# Mutating an antibody Fv against a molybdopterin synthase sulfur carrier

The binder covers a helical face of the bacterial molybdopterin synthase sulfur carrier subunit, along with adjoining loops and strand residues. This surface mixes small hydrophobic side chains with prominent arginines.

Target sequence: MRVRLRFFAALRERMGARAERSVEPGTTVGALWRALVAERPELAATRVRFAVNETYVEPSHRLADGDEVAFFPPVSGGA

Starting Fv: VH: QVQLVESGGGLVQPGGSLRLSCAASGLTSSKTVDNWVRQAPGKGLEWVSVIYRNGTTYYADSVKGRFTISRHNSKNTLYLEMNSLRPEDTAVYYCARVLVKLPGFEVVWGQGTTVTVSS VL: DIQLTQSPSSLSASVGDRVTITCQASQDIGGFLNWYQQKPGKAPKLLIYDGALLQTGVPSRFSASGSGTDFTFTISSLQPEDIATYYCQHYEYPSSTTDTFGGGTKVEIK

Structure prediction before any mutation:
Amino acid sequence: MRVRLRFFAALRERMGARAERSVEPGTTVGALWRALVAERPELAATRVRFAVNETYVEPSHRLADGDEVAFFPPVSGGA
Amino acid sequence: QVQLVESGGGLVQPGGSLRLSCAASGLTSSKTVDNWVRQAPGKGLEWVSVIYRNGTTYYADSVKGRFTISRHNSKNTLYLEMNSLRPEDTAVYYCARVLVKLPGFEVVWGQGTTVTVSS
Amino acid sequence: DIQLTQSPSSLSASVGDRVTITCQASQDIGGFLNWYQQKPGKAPKLLIYDGALLQTGVPSRFSASGSGTDFTFTISSLQPEDIATYYCQHYEYPSSTTDTFGGGTKVEIK
């Protein structure tokens, strides 16, 4: 399945504003983040929050095909 | 199936040095994040260090500057080089490997190796 | 600089009892909290990750919930093999602070 990624604040500078990614069925947003950190370890220094289709979610949230996933630091003020 | 075996522990004097090894068997994936975690006698768990695939490392403040984590890619072996050892470094040292594989992940632990820092 | 405070530090309960352990983070960590079990003389074992997800092969009597700063771990019906120390752990990013693990909760059978 495919998801669209959006990165905000300092994450935007490192990852770019947008991306697309293929993930396996059953992937949670936390697992996706963990995979991104494994690829880009500098992200490990940044705490993160998630929104899926403009709704705040926890790392345990399961992703669906076509979801838009936003990643942002907890102190940035804008979701 | 996947096993991690630590070695290299022993008795060492304060100010001494020791090198721990963690050999992995049954898994050769490059999608791993490797850690050292220690546990002093009668105490809780304490994270020590992590190394990522690209060689990026992080350390707990208590060991920064004294300990170095490294990995030998072709031998599937994780190392912890410990210098300027102190009595408070006395602990069982575990290696822990995070297997990053979507949709989830696994953590595999070794059995630990004991380091004693004493006069 | 994230610190995890577990409560209680120890407890005794009877077989079949519901056991509840809490973990409080010094800062909002979202749902990035794991729970480990460590039996005497053994390496730790991951039970629950990302605040609520049960690791493969872990019995369904184990559960957890929480987000932000307040987290709860529950054993619905304590079994003799559950004698262990339980740790919460903030995993997703290594901290430069001293505490990525809570202090532990020792669980014993009456």

HC and LC mark the binder's heavy and light chains, each numbered sequentially rather than by an antibody scheme. Residues without a chain label belong to the target. All structures and verdicts on binding here come from computation, not experiment. Each mutant is compared with the template, the best design so far.

## HC Phe105 to Leu, LC Phe32 to Leu

What happens when leucine replaces phenylalanine in CDR-H3 and CDR-L1?

The mutant outperforms the starting design in silico and becomes the template. HC Leu105 still lies against Arg34, while LC Leu32 keeps Phe50 and Pro59 but releases Val48. Nearby, LC Ile2 and LC Gln27 settle against Arg47, and LC Gly31 loses its hydrogen bond to Glu58. Smaller side chains may let the loops seat better, though neither mutation is tested alone.

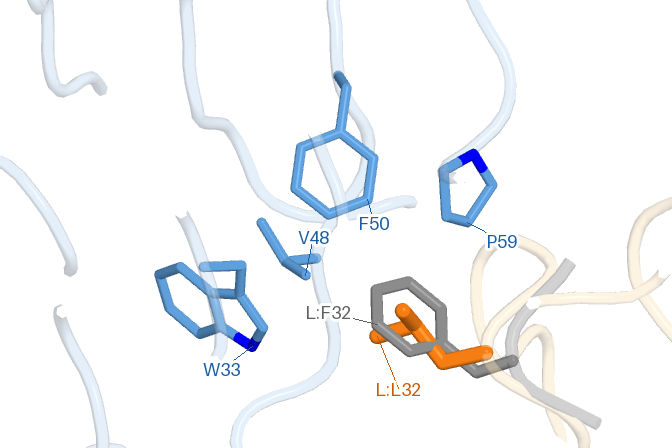
LC Phe32 to Leu beside Val48, Phe50 and Pro59, with the old side chain gray, the new one orange and target residues blue. Only one of the repeated predictions is pictured each time, with dashes for its possible hydrogen bonds; the text follows the consensus of the predictions, so the two can differ.

## HC Lys101 to Arg, HC Gly104 to Leu

How does CDR-H3 take two larger side chains?

The prediction is essentially unchanged, and the template stays. Neither lysine nor arginine at HC 101 holds a steady contact. HC Leu104 gives up the glycine's backbone hydrogen bond to Arg34, suggesting that this bond is dispensable here.

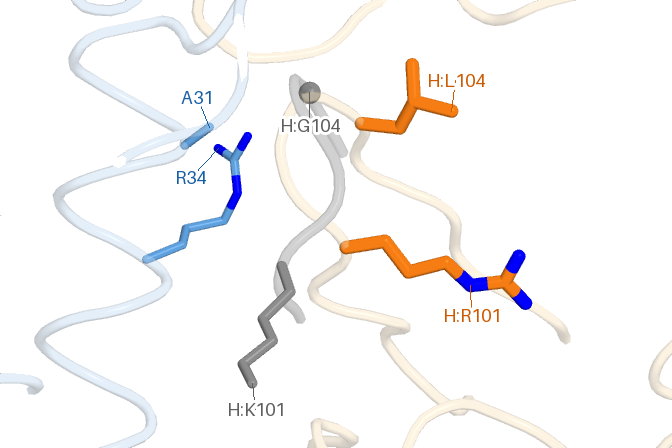
HC Gly104 to Leu and HC Lys101 to Arg, with Ala31 and Arg34.

## HC Val100 to Ile

Does an extra carbon in CDR-H3 matter?

This mutant runs level with the template in silico and is not kept. Both side chains rest on Ala35 and Ala38, a shallow helical patch that apparently accepts either.

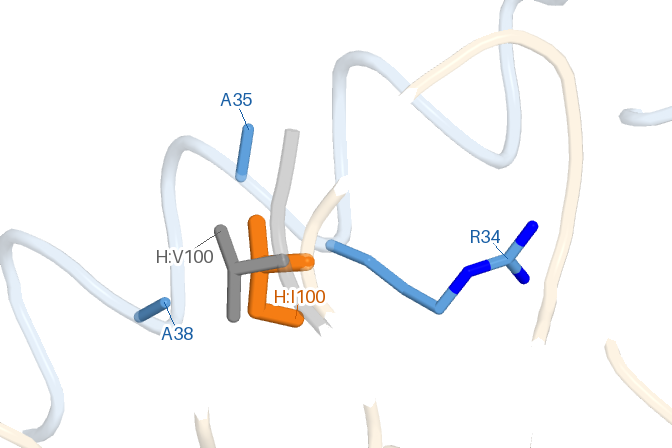
HC Val100 to Ile near Arg34, Ala35 and Ala38.

## LC Asp28 to Gln

What follows when a CDR-L1 acid becomes a neutral amide?

The mutant underperforms in silico and is dropped. Aspartate forms a salt bridge with Arg49 and a backbone hydrogen bond to Arg47, whereas glutamine retains only the packing on Pro74. Negative charge probably anchors this loop beside the arginines.

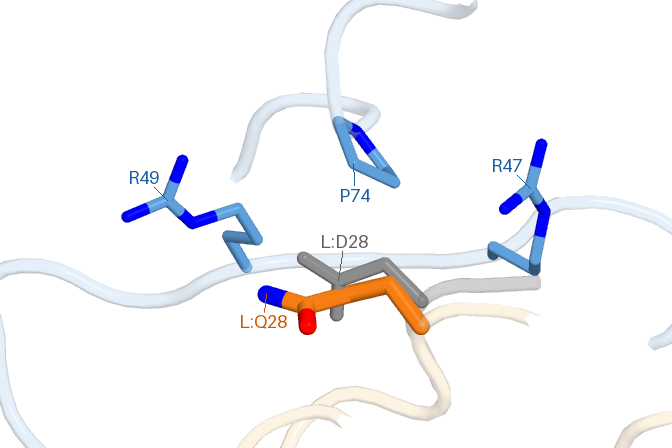
LC Asp28 to Gln with Arg47, Arg49 and Pro74.

## LC Leu32 to Phe, LC Ser95 to Glu

What if phenylalanine returns to CDR-L1 while CDR-L3 gains an acid?

In silico the pair underperforms, so the template stands. LC Phe32 regains Val48 and LC Gly31 bonds to Glu58 again, but LC Ile2 and LC Gln27 stop packing on Arg47. LC 95 only grazes Ala45 either way. The reversal hints that leucine suits LC 32, although the glutamate could also be responsible.

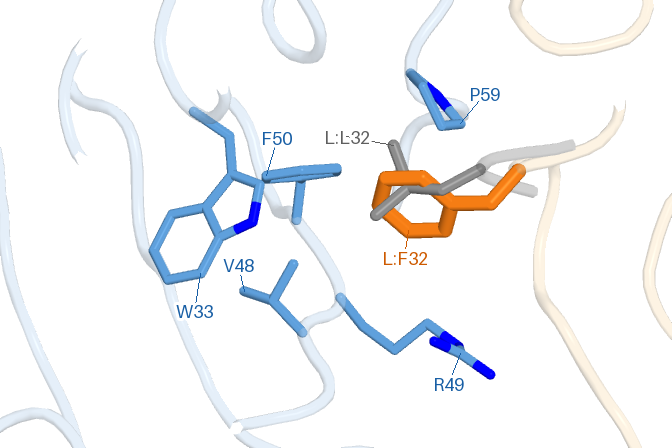
LC Leu32 to Phe with Val48, Phe50 and Pro59.

## HC Leu102 to Gln

How does a polar side chain fare at this CDR-H3 position?

It outperforms leucine in silico, making this mutant the template. Both residues merely brush Ala31, so the contacts do not explain the gain. Glutamine may simply suit a largely exposed position.

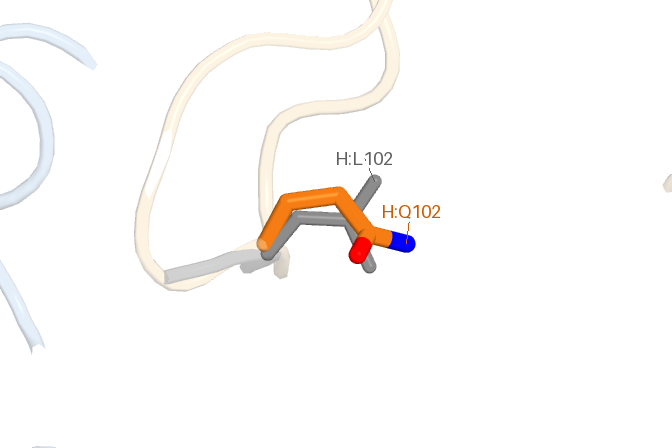
HC Leu102 to Gln, with no target residue close enough to draw.

## HC Pro103 to Lys, HC Leu105 to Met, LC Pro94 to Ala

What comes of replacing a proline in each CDR3, along with the leucine?

The mutant outperforms the template in silico and takes its place. HC Lys103 trades a backbone hydrogen bond with Thr28 for packing on Gly26, and HC Met105 stays against Arg34. LC Ala94 exchanges packing on Ala45 for a backbone hydrogen bond with Ala44, plausibly through the amide hydrogen that proline lacks.

HC Gln102 also bonds to the Glu24 backbone and LC Glu92 reaches Trp33, while LC Tyr91 loses its hydrogen bond to Arg34. The credit cannot be divided among the mutations.

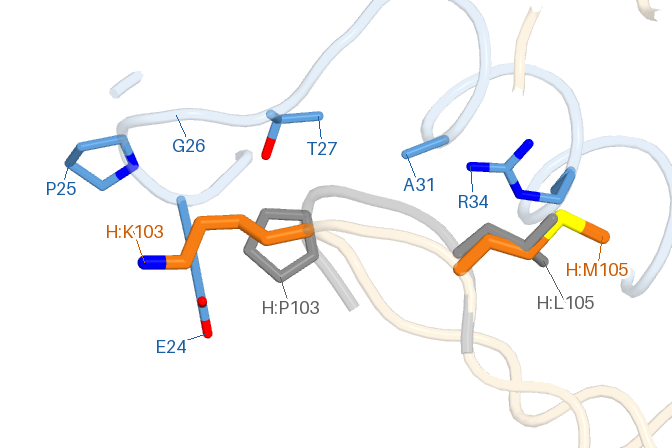
HC Pro103 to Lys and HC Leu105 to Met, with Gly26, Thr27 and Arg34.

## HC Lys31 to Gly, HC Thr56 to Gly, LC Gly30 to Ala

What if CDR-H1 and CDR-H2 gain glycines while CDR-L1 loses one?

This combination underperforms in silico and is set aside. HC 31 loses a faint contact with Glu39, and HC Gly56 scarcely reaches Pro41, where threonine packs. LC Ala30 does pack on Arg49 and Phe50, but thinner cover over Pro41 or looser HC loops may outweigh that.

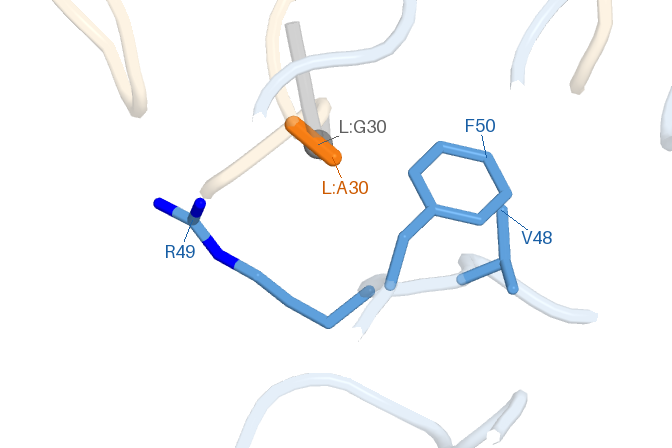
LC Gly30 to Ala beside Val48, Arg49 and Phe50.

## LC Leu53 to Ile

Does side-chain branching matter in CDR-L2?

The two isomers perform about equally in silico, so leucine stays. Each leans on Ser60, a contact that seems indifferent to this change in shape.

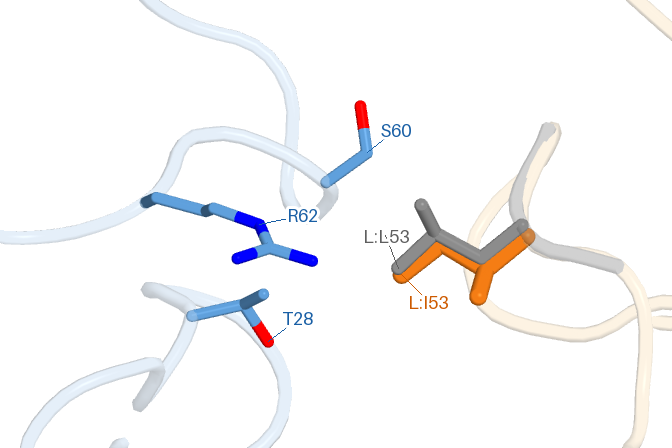
LC Leu53 to Ile near Thr28, Ser60 and Arg62.

## HC Lys103 to Glu, LC Tyr91 to Ser

How does a CDR-H3 charge reversal combine with a smaller CDR-L3 residue?

Together they underperform in silico, and neither is kept. HC Glu103 holds Gly26 and adds a salt bridge to Arg62. However, LC Ser91 cannot replace the tyrosine's packing on Arg34, LC Glu92 also leaves that arginine, and HC Gln102 loses its bond to Glu24. Uncovering Arg34 may cost more than the salt bridge returns.

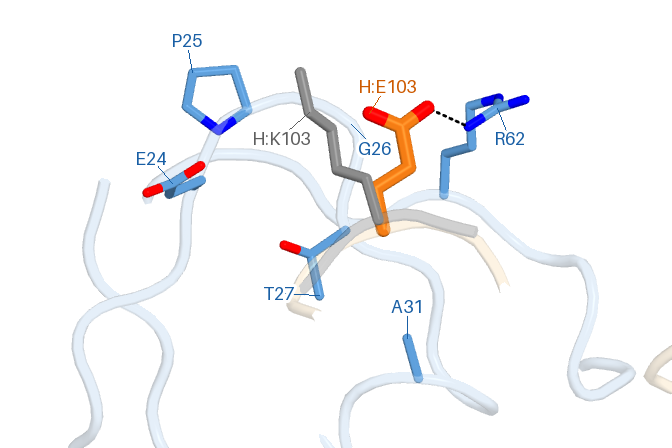
HC Lys103 to Glu with Gly26, Thr27 and Arg62.

## HC Tyr52 to Arg, LC Leu32 to Ile, LC Tyr93 to Phe

What happens when CDR-H2 gains a charge and two LC loops change subtly?

The mutant underperforms by a wide margin in silico and is discarded. No reliable binding arrangement emerges, so its contacts cannot be read. In the template, HC Tyr52 covers Val37 and Pro41, LC Leu32 meets Phe50 and Pro59, and LC Tyr93 lies along Ala45, Thr46 and Arg47. Arginine on a hydrophobic patch is a plausible but unproven cause.

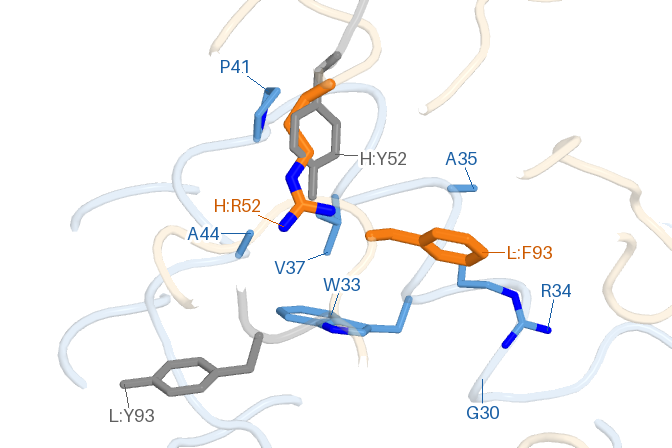
LC Tyr93 to Phe and HC Tyr52 to Arg, laid onto the earlier design's pose, with Val37, Pro41 and Ala44.

## HC Tyr52 to Ile, HC Asn54 to Thr, LC Glu92 to Leu

How do branched side chains fare in CDR-H2 and CDR-L3?

They underperform heavily in silico, leaving the template in place. HC Ile52 and HC Thr54 both touch Pro41, but Val37 is released, and HC Thr56 and HC Tyr58 lose their hold on Pro41. LC Leu92 shifts from Trp33, Arg34 and Val37 to Ala44 and Ala45. The grip on the helix seems to loosen from both chains.

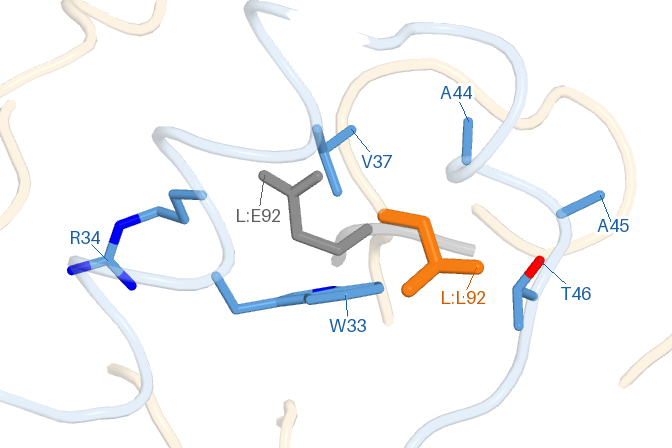
LC Glu92 to Leu with Trp33, Arg34, Val37, Ala44 and Ala45.

## HC Tyr52 to Val, HC Met105 to Tyr, LC Tyr93 to Ser

What if two tyrosines shrink and another appears in CDR-H3?

This mutant underperforms sharply in silico and is not adopted. HC Val52 keeps Pro41 without Val37, while HC Tyr105 still meets Arg34. LC Ser93 abandons the Ala45 to Arg47 stretch and just skims Ala44, and LC Ala94 loses its backbone bond. The smaller side chains probably cannot span what the rings cover.

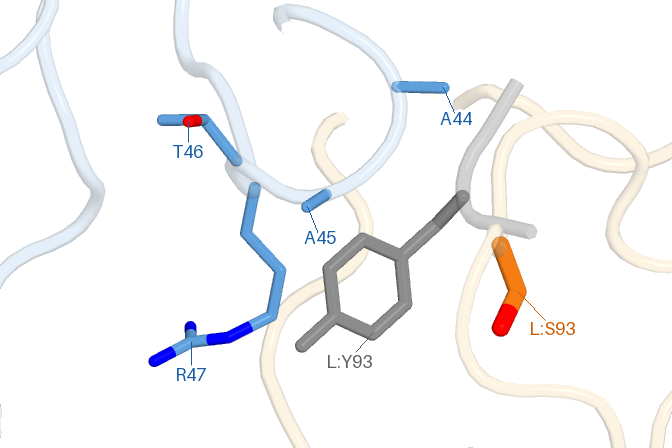
LC Tyr93 to Ser beside Ala44, Ala45, Thr46 and Arg47.

## LC Gly30 to Ala, LC Tyr49 to Leu, LC Tyr93 to Lys

What results from changing CDR-L1, the framework and CDR-L3 together?

The mutant greatly underperforms in silico, and the template remains. LC Ala30 packs on Arg49, and LC Leu49 meets Arg34 more closely than tyrosine does. LC Lys93, though, moves to Ala44, and Arg47 loses its packing with LC Ile2 and LC Gln27 too. Positive charge beside that arginine may be unwelcome.

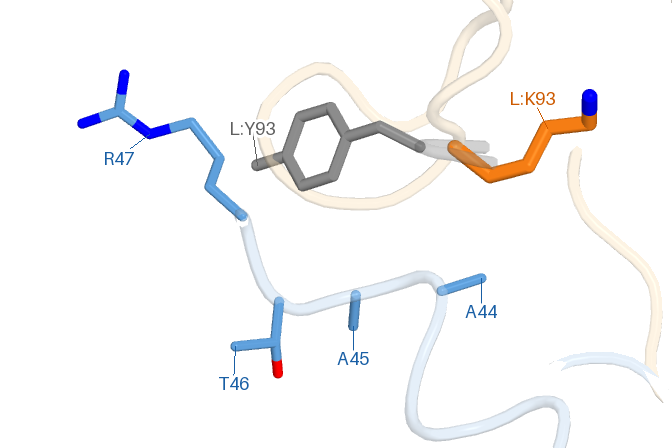
LC Tyr93 to Lys with Ala44, Ala45, Thr46 and Arg47.

## HC Gly104 to Ala, LC Tyr93 to Trp

What does added bulk in both CDR3 loops do?

It underperforms in silico and is not carried forward. HC Ala104 loses the backbone bond to Arg34, LC Trp93 finds no stable contact, and LC Glu92 leaves Trp33 and Arg34. Since the earlier mutant with HC Leu104 holds level, an ill-fitting tryptophan is the likelier cause.

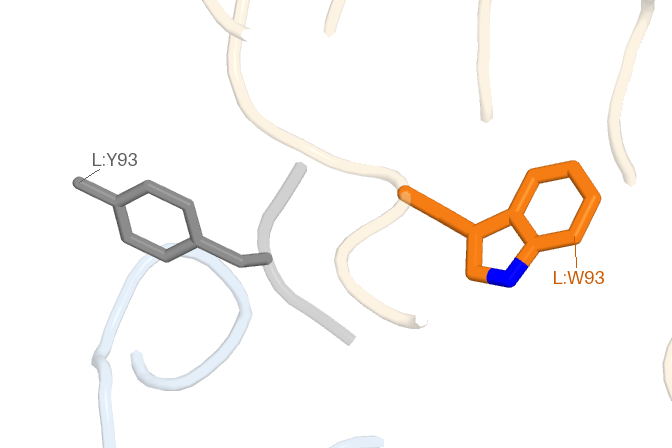
LC Tyr93 to Trp, with the old binder laid onto the new pose and no target residue close enough to draw.

## What does this target want from a binder?

The best design carries HC Leu102 to Gln, HC Pro103 to Lys, HC Phe105 to Met, LC Phe32 to Leu and LC Pro94 to Ala. It far outperforms the starting Fv in silico, with a confidently predicted interface.

Final Fv: VH: QVQLVESGGGLVQPGGSLRLSCAASGLTSSKTVDNWVRQAPGKGLEWVSVIYRNGTTYYADSVKGRFTISRHNSKNTLYLEMNSLRPEDTAVYYCARVLVKQKGMEVVWGQGTTVTVSS VL: DIQLTQSPSSLSASVGDRVTITCQASQDIGGLLNWYQQKPGKAPKLLIYDGALLQTGVPSRFSASGSGTDFTFTISSLQPEDIATYYCQHYEYASSTTDTFGGGTKVEIK

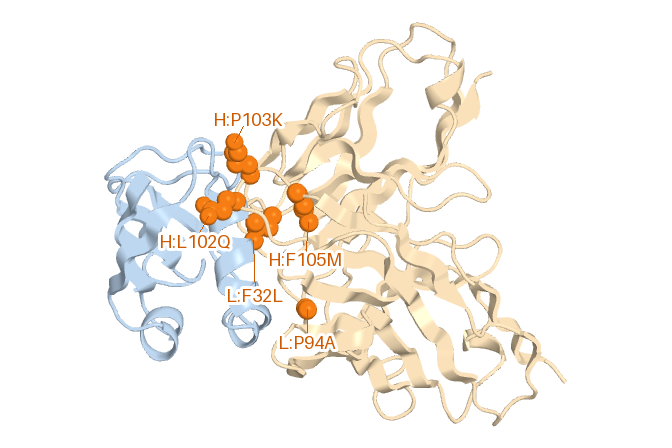
The final complex, with the target pale blue, the binder pale orange and side chains that differ from the start as orange spheres.

The predictions favor acids facing the arginines: LC Asp28 at Arg49 and, though never mutated, LC Asp50 at Arg34. They favor keeping Arg34 enclosed by HC Met105, LC Tyr91 and LC Glu92, with leucine at LC 32 against Phe50 and Pro59. Polar glutamine suits HC 102, and the best design has no proline at HC 103 or LC 94. HC 100 and LC 53 accept similar aliphatic side chains.

Tyrosine is favored at HC 52, over Val37 and Pro41, and at LC 93, along Ala45 to Arg47. Every mutant replacing either underperforms, although always alongside other mutations. The predictions argue against removing those rings, neutralizing LC Asp28, or stripping side chains from around Arg34 and Pro41.